The target, a TetR/AcrR family transcriptional regulator from Rhodococcus, possibly one domain of it: MTNDEDTHASIVAAAVAVIAETGYASASLTTVAERADVPEATVVGLFGNKPTLIAMTMGWMYGDLAHYVGARLEGEPEGLPKIQAYIRAMNRYFFDNPGHIRVMGEVIGSGELVGPPGDQPATRRWQSVADMLAEGQRNGVLGKFDPRAVAIVIGGAIDGLLVEWTTDSSFDLIAATEELARMVSVLTRDAAFTQG
The starting binder, a minibinder of 82 residues: RRRRRRRRKEYRKEAEEAIEEILEEIEDFFSSSSFGFGGDFWFVFDYVLRFFRRLIRRVPDDDNEHILRSLRYYLAYLKSLS

Proteins of this family typically bind DNA and let go of it when a small molecule binds. The site here was a broad surface built mainly from target helices. At one end were Asp4, Glu5 and His8, with the stretch from Val44 to Phe47 nearby. Through the middle ran Met56, Met58, Gly59, Trp60 and Tyr62. At the other end were Leu113 and a loop carrying Asp119, Pro121 and Arg125.

The starting binder met this surface with its second and third helices and the loop before the second. Phe37, Asp40 and Phe41 sat in that loop. Val44, Phe45, Tyr47, Phe51, Phe52 and Arg54 lined helix 2, while His66, Ser70, Tyr73, Tyr74 and Tyr77 lined helix 3.

Everything that follows was computed, not measured: the poses are models, and each variant's result reflects how a structure prediction model scored its interface.

The first variant carried Tyr74Arg, and it came out far behind in the prediction, so the parent sequence stayed as it was. In the parent sequence, Tyr74 on helix 3 lay against the target's Met56, Gly59 and Trp60 and hydrogen-bonded to the backbone of Gly59. With arginine, the model no longer settled on a trustworthy pose, so there were no new contacts to read. A likely reason is that a charged chain was a poor replacement for an aromatic one beside methionine and tryptophan.

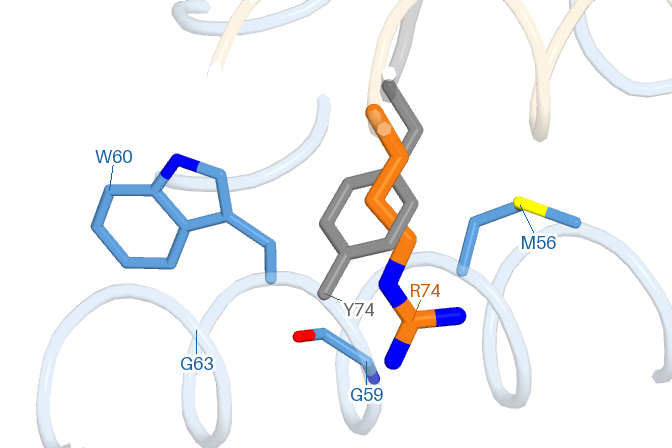
Close-up of Tyr74Arg, with the old side chain in gray, the new one in orange and the target's Met56, Gly59, Trp60 and Gly63 in blue. Each close-up shows one of several predicted models, with close polar atoms joined by dashes; the text follows the consensus of the predictions, so the two can differ.

Next came Ser70Asn, also on helix 3. This change was predicted to stabilize the complex, and it became part of the parent sequence. Ser70 had hydrogen-bonded to the backbone of the target's Leu46 and touched Met56. Asn70 kept both contacts, added a hydrogen bond to His8, and reached Phe47 and Thr52. The longer, still polar side chain probably helped by making more contacts from the same position.

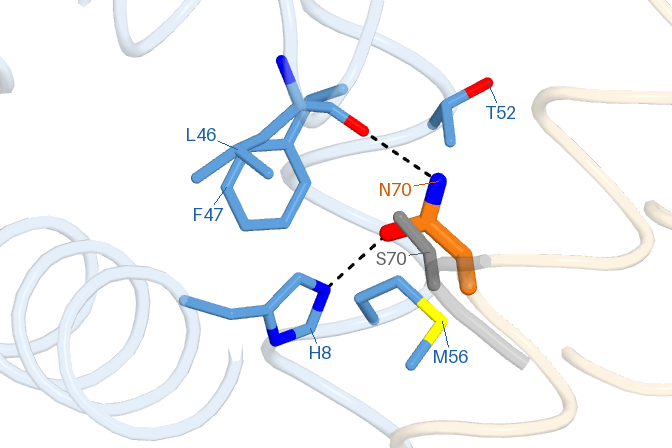
Close-up of Ser70Asn beside the target's His8, Leu46, Phe47, Thr52 and Met56.

Phe37Tyr + Gly39Gln + Asn70Asp were then tried together, and predicted affinity decreased. The parent sequence was kept. In the loop, Tyr37 still met the target's Leu73 and Met132 but lost Tyr86, while residue 39 lost its backbone hydrogen bond to Ser128. On helix 3, Asp70 held on to His8 but gave up the hydrogen bond to the backbone of Leu46 and the contact with Thr52. Those losses may explain the result, though the three changes cannot be separated.

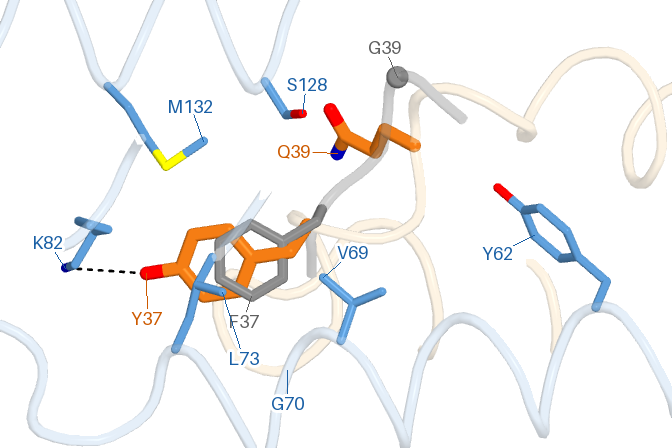
Close-up of Phe37Tyr and Gly39Gln near the target's Tyr62, Val69, Gly70, Leu73, Lys82, Ser128 and Met132.

The following variant joined Asp40Tyr + Phe45Ala. It was predicted to be harmful, and neither change was carried forward. Asp40 had formed a salt bridge with the target's Arg125 and touched Met90 and Trp126, although it also sat close to Asp159, a like charge. Tyr40 met Ile108 and Asp159 instead. On helix 2, Ala45 still touched Tyr62, as Phe45 had, but with a much smaller side chain. Losing the salt bridge and trimming the aromatic ring could each have contributed.

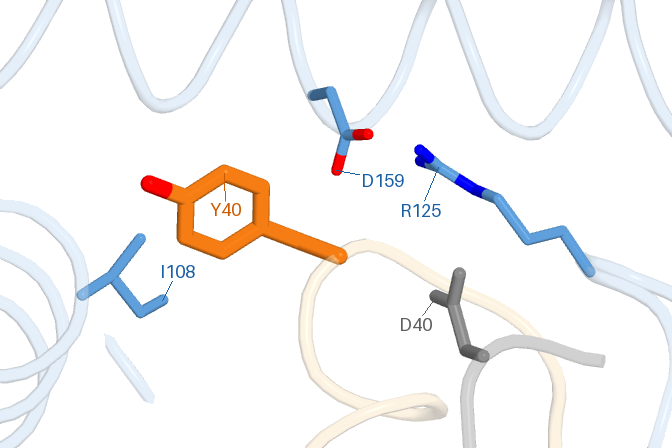
Close-up of Asp40Tyr near the target's Ile108, Arg125 and Asp159, with the old binder laid onto the new pose.

Phe37Lys was tested by itself, and this variant came out behind in the prediction, leaving the parent sequence unchanged. Phe37 had rested against the target's Leu73, Tyr86 and Met132. Lys37 lost all three, and what remained at that position was a hydrogen bond from its backbone to Ser128. The simplest inference is that a flexible charged chain did not replace the greasy contacts of the ring.

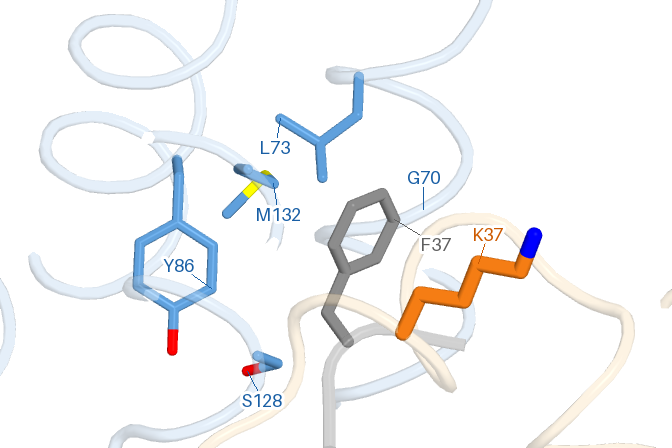
Close-up of Phe37Lys near the target's Gly70, Leu73, Tyr86, Ser128 and Met132.

Gly39Pro + His66Ala + Tyr73Arg formed the next variant. It was predicted to destabilize the complex, so the parent sequence stood. Pro39 lay against the target's Gln127 and Ser128 but lost the backbone hydrogen bond to Ser128. Ala66 only grazed Phe47 and Gly48. On helix 3, Arg73 gained a salt bridge with Asp4 and kept His8, yet lost contact with Glu5. The new salt bridge evidently did not make up for the rest, but which change cost most is unknown.

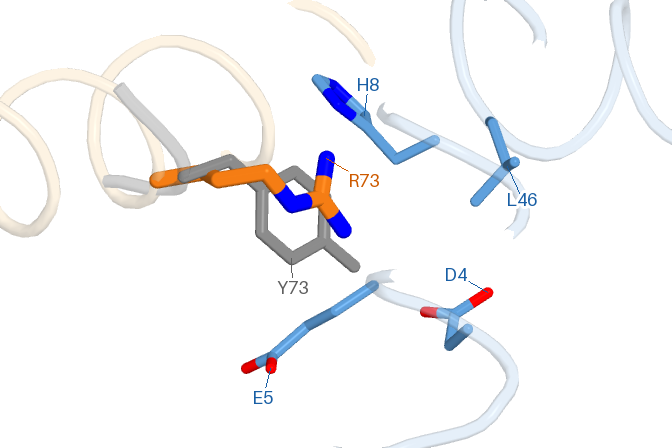
Close-up of Tyr73Arg near the target's Asp4, Glu5, His8 and Leu46.

In the next variant, Asp40Leu + Phe43Tyr + Tyr73Arg were combined. Predicted affinity decreased again, and the parent sequence did not move. Leu40 gave up the salt bridge with the target's Arg125 and touched Met104. Tyr43, at the start of helix 2, hydrogen-bonded to Arg125 but no longer met Ile108. Arg73 kept only His8 of its three former neighbors. A smaller footprint at position 73 may be part of the reason, but the combination isolates none of the three.

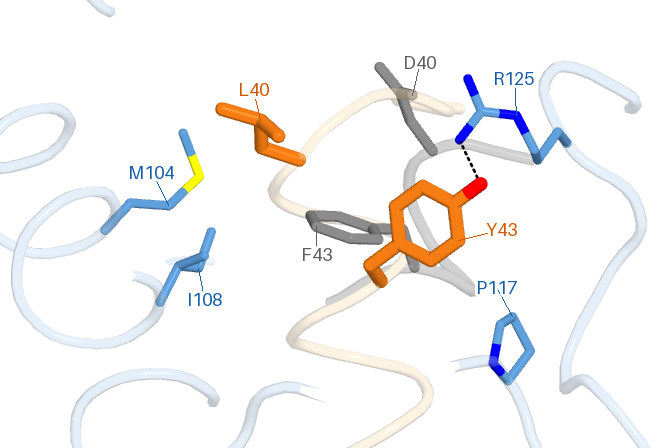
Close-up of Asp40Leu and Phe43Tyr near the target's Met104, Ile108, Pro117 and Arg125, with the old binder laid onto the new pose.

Leu55Tyr, on helix 2, left the prediction about level. It counted as harmless but was not adopted. Leu55 had made only slight contact with the target's Thr52, whereas Tyr55 hydrogen-bonded to Asn49. One extra polar contact at a lightly used position apparently changed little.

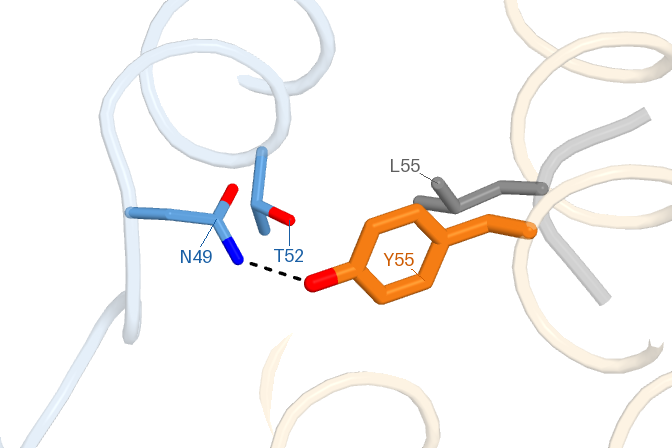
Close-up of Leu55Tyr near the target's Asn49 and Thr52.

Asp40Val + Trp42Ile + Tyr73His came next, and this variant fell behind in the prediction. The parent sequence was retained. Val40 lost the salt bridge with the target's Arg125 and lay near Asp159. Ile42 moved from a faint touch on Tyr62 to a contact with Thr123. His73 kept His8 but lost Asp4 and Glu5. The shrunken contacts at 40 and 73 are plausible causes, with no way to divide the blame.

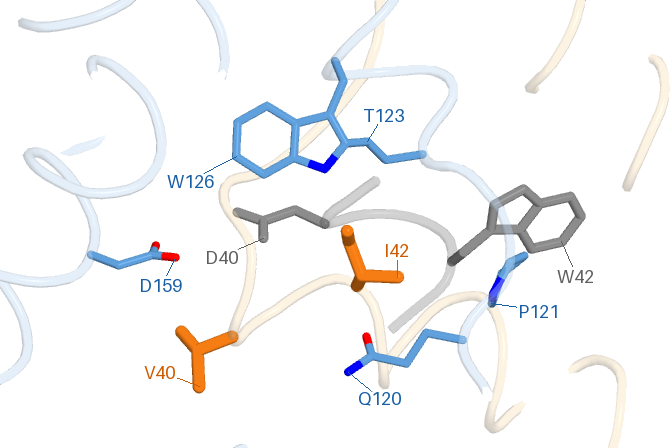
Close-up of Asp40Val and Trp42Ile near the target's Gln120, Pro121, Thr123, Trp126 and Asp159, with the old binder laid onto the new pose.

Phe51Pro placed a proline within helix 2, and the variant was predicted to be about neutral. The parent sequence stayed in place. Phe51 had covered the target's Pro51, Ala55 and Leu113, and Pro51 of the binder kept only Leu113. Elsewhere, binder Val48 gained Gly59 and Arg54 gained a hydrogen bond to the backbone of Val114, while other contacts disappeared. The contacts do not clearly explain why so large a substitution cost so little.

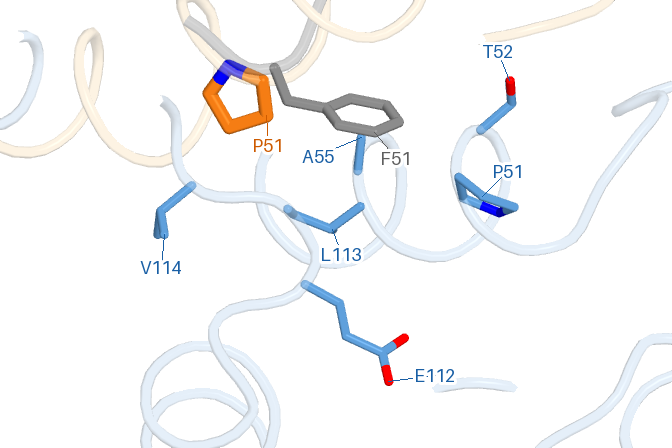
Close-up of Phe51Pro near the target's Pro51, Thr52, Ala55, Glu112, Leu113 and Val114.

Then Phe37Lys + Val44Glu + Tyr47Met were introduced together. This variant came out ahead in the prediction, and all three changes entered the parent sequence. Lys37 made no steady contact with the target. On helix 2, Val44 had touched Met58, while Glu44 lay against Tyr62 and formed a salt bridge with Arg125. Met47 kept Ile108 and Leu113, gained Tyr62, and gave up Val114 and Pro121. Since Phe37Lys had looked harmful alone in the earlier parent sequence, the gain more likely came from 44, 47 or the combination. Opposite charges meeting at Arg125 offer one plausible reason.

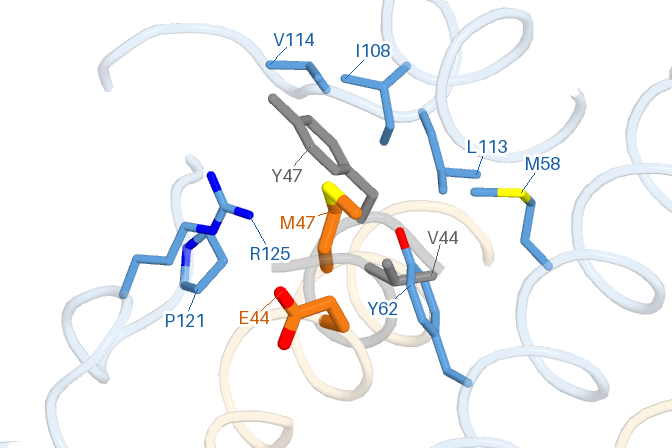
Close-up of Tyr47Met and Val44Glu near the target's Met58, Tyr62, Ile108, Leu113, Val114, Pro121 and Arg125.

Glu44Leu + Met47Ser altered two of those positions again. The pair was predicted to be strongly harmful, and the parent sequence kept Glu44 and Met47. Leu44 lost both Tyr62 and the salt bridge with Arg125 on the target. Ser47 lost Tyr62, Ile108 and Leu113. Neither new side chain held a steady contact, so a hole in the middle of helix 2's interface is a reasonable inference, though the two changes were not separated.

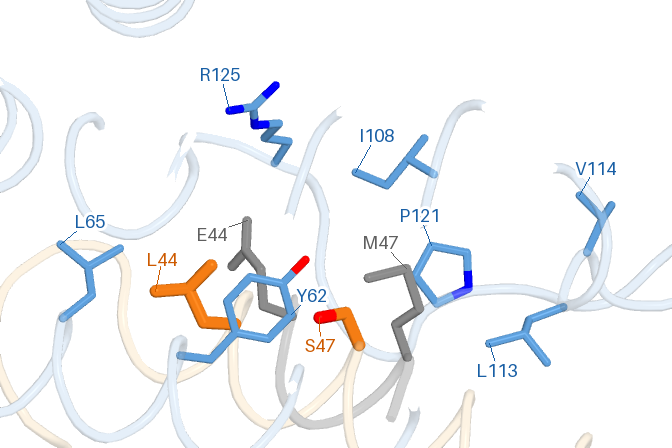
Close-up of Glu44Leu and Met47Ser near the target's Tyr62, Leu65, Ile108, Leu113, Val114, Pro121 and Arg125.

With Asp40Pro + Asp46Leu + Arg54Lys, predicted affinity decreased sharply, and the parent sequence went on unchanged. By now Asp40 touched the target's Arg125 and Trp126 and hydrogen-bonded to the backbone of Trp126 and Gln127. Pro40 lost all of this and merely brushed Tyr86. Leu46 kept Pro121 but lost a hydrogen bond to the backbone of Ala122. Lys54 kept the salt bridge with Asp119 but lost the hydrogen bond to the backbone of Leu113. The shared theme was lost polar contacts, which may account for the drop.

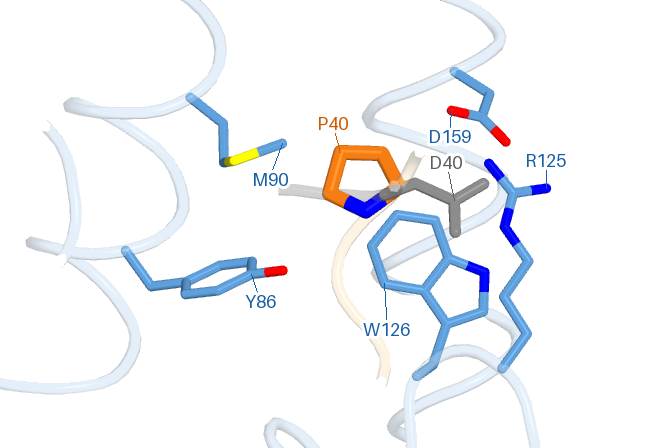
Close-up of Asp40Pro near the target's Tyr86, Met90, Arg125, Trp126 and Asp159, with the old binder laid onto the new pose.

Arg54Asn + Asp63Leu made up the next variant, which was predicted to destabilize the complex by a wide margin. The parent sequence was left alone. Asn54 still touched the target's Pro116 but lost both the salt bridge with Asp119 and the hydrogen bond to the backbone of Leu113. Leu63, on helix 3, lost its predecessor's hydrogen bond to Asn49. The short, uncharged Asn54 could not replace arginine's charge pairing, a likely part of the cost.

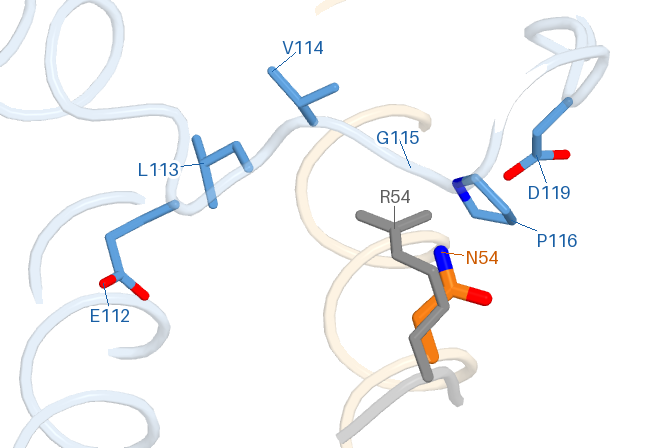
Close-up of Arg54Asn near the target's Glu112, Leu113, Val114, Gly115, Pro116 and Asp119.

Phe45Tyr + Phe52Leu, both on helix 2, landed far behind in the prediction, and the parent sequence held. Tyr45 gained a hydrogen bond to the backbone of the target's Tyr62 but lost Ala66. Leu52 kept Ala55 and lost Met56. The loss of aromatic contact at 52 may have mattered, but these modest shifts do not fully explain so large a drop.

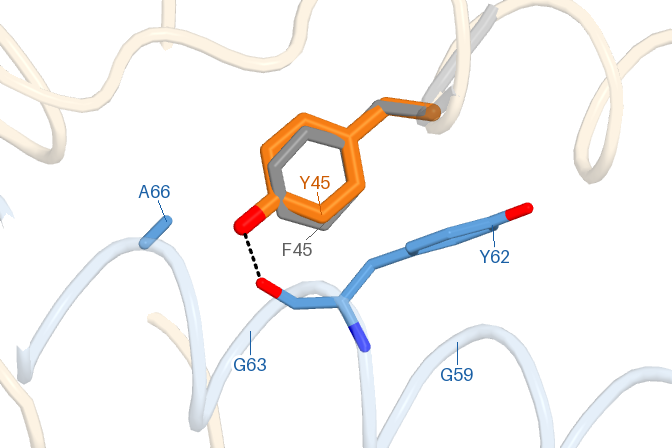
Close-up of Phe45Tyr near the target's Gly59, Tyr62, Gly63 and Ala66.

Asp40Leu + Phe43Tyr returned as a pair, this time without a change at 73 and in the newer parent sequence. The variant was predicted to be helpful, and both changes were carried forward. Leu40 traded its polar contacts around the target's Arg125 and Trp126 for Leu73 and Tyr86. Tyr43 kept Pro121, Arg124 and Arg125 but lost Thr123. A greasy side chain meeting a greasy patch is a plausible source of the gain, although the pair was not split.

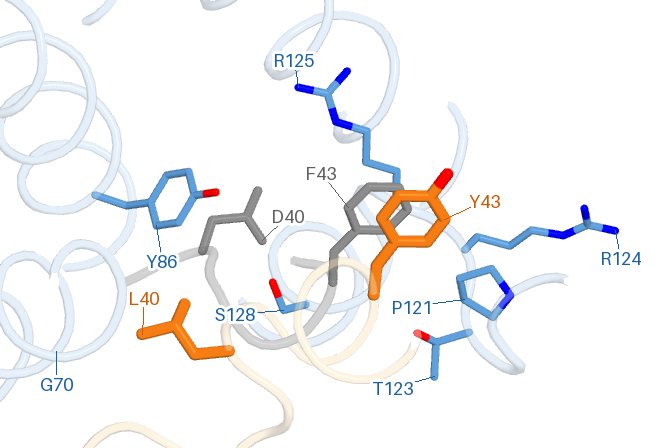
Close-up of Asp40Leu and Phe43Tyr near the target's Gly70, Tyr86, Pro121, Thr123, Arg124, Arg125 and Ser128, with the old binder laid onto the new pose.

That variant was the best overall. It differed from the start by Phe37Lys, Asp40Leu, Phe43Tyr, Val44Glu, Tyr47Met and Ser70Asn, and its predicted affinity was far higher.

The final binder: RRRRRRRRKEYRKEAEEAIEEILEEIEDFFSSSSFGKGGLFWYEFDMVLRFFRRLIRRVPDDDNEHILRNLRYYLAYLKSLS

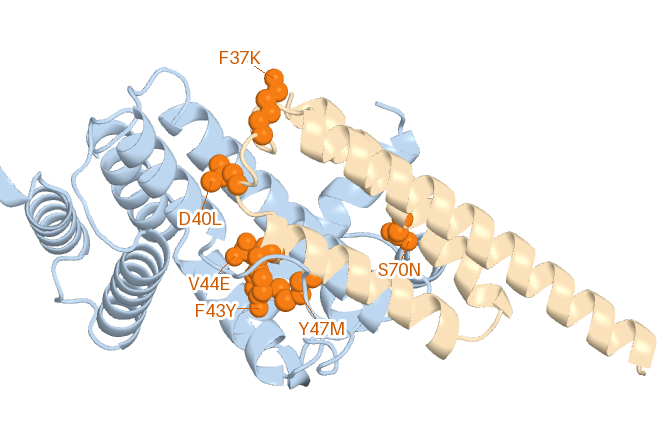
The whole final complex, with the target in pale blue, the binder in pale orange and the side chains that differ from the start as orange spheres.

What, then, did the predictions favor against this target? On helix 3, they favored an aromatic Tyr74 against Met56 and Gly59, and Asn70 joining His8 to the backbone of Leu46. Ser70 did less, and Asp70 appeared only in a losing combination. Tyr73 was also worth keeping: arginine and histidine there appeared only in variants that fell behind, though always with other changes.

On helix 2, the predictions favored Glu44 and Met47 together near Tyr62 and Leu113. The salt bridge from Glu44 to Arg125 was absent from the final pose, so its value is uncertain. Arg54, which reached both Asp119 and the backbone of Leu113, looked important, since lysine and asparagine each featured in steep losses. Phe45 and Phe52 were best left aromatic and unchanged, with the same caution about paired changes. Positions 51 and 55 were more tolerant.

In the loop, Leu40 suited Leu73 and Tyr86 when paired with Tyr43 in the later parent sequence, yet the same pair had lost earlier alongside Tyr73Arg, so context matters. Lysine at 37 hurt alone but was carried in a winning combination, so that position remains unsettled. Overall, the predictions advised against putting charge in place of Tyr74, emptying positions 44 and 47 together, or giving up the polar anchors at 54 and 70.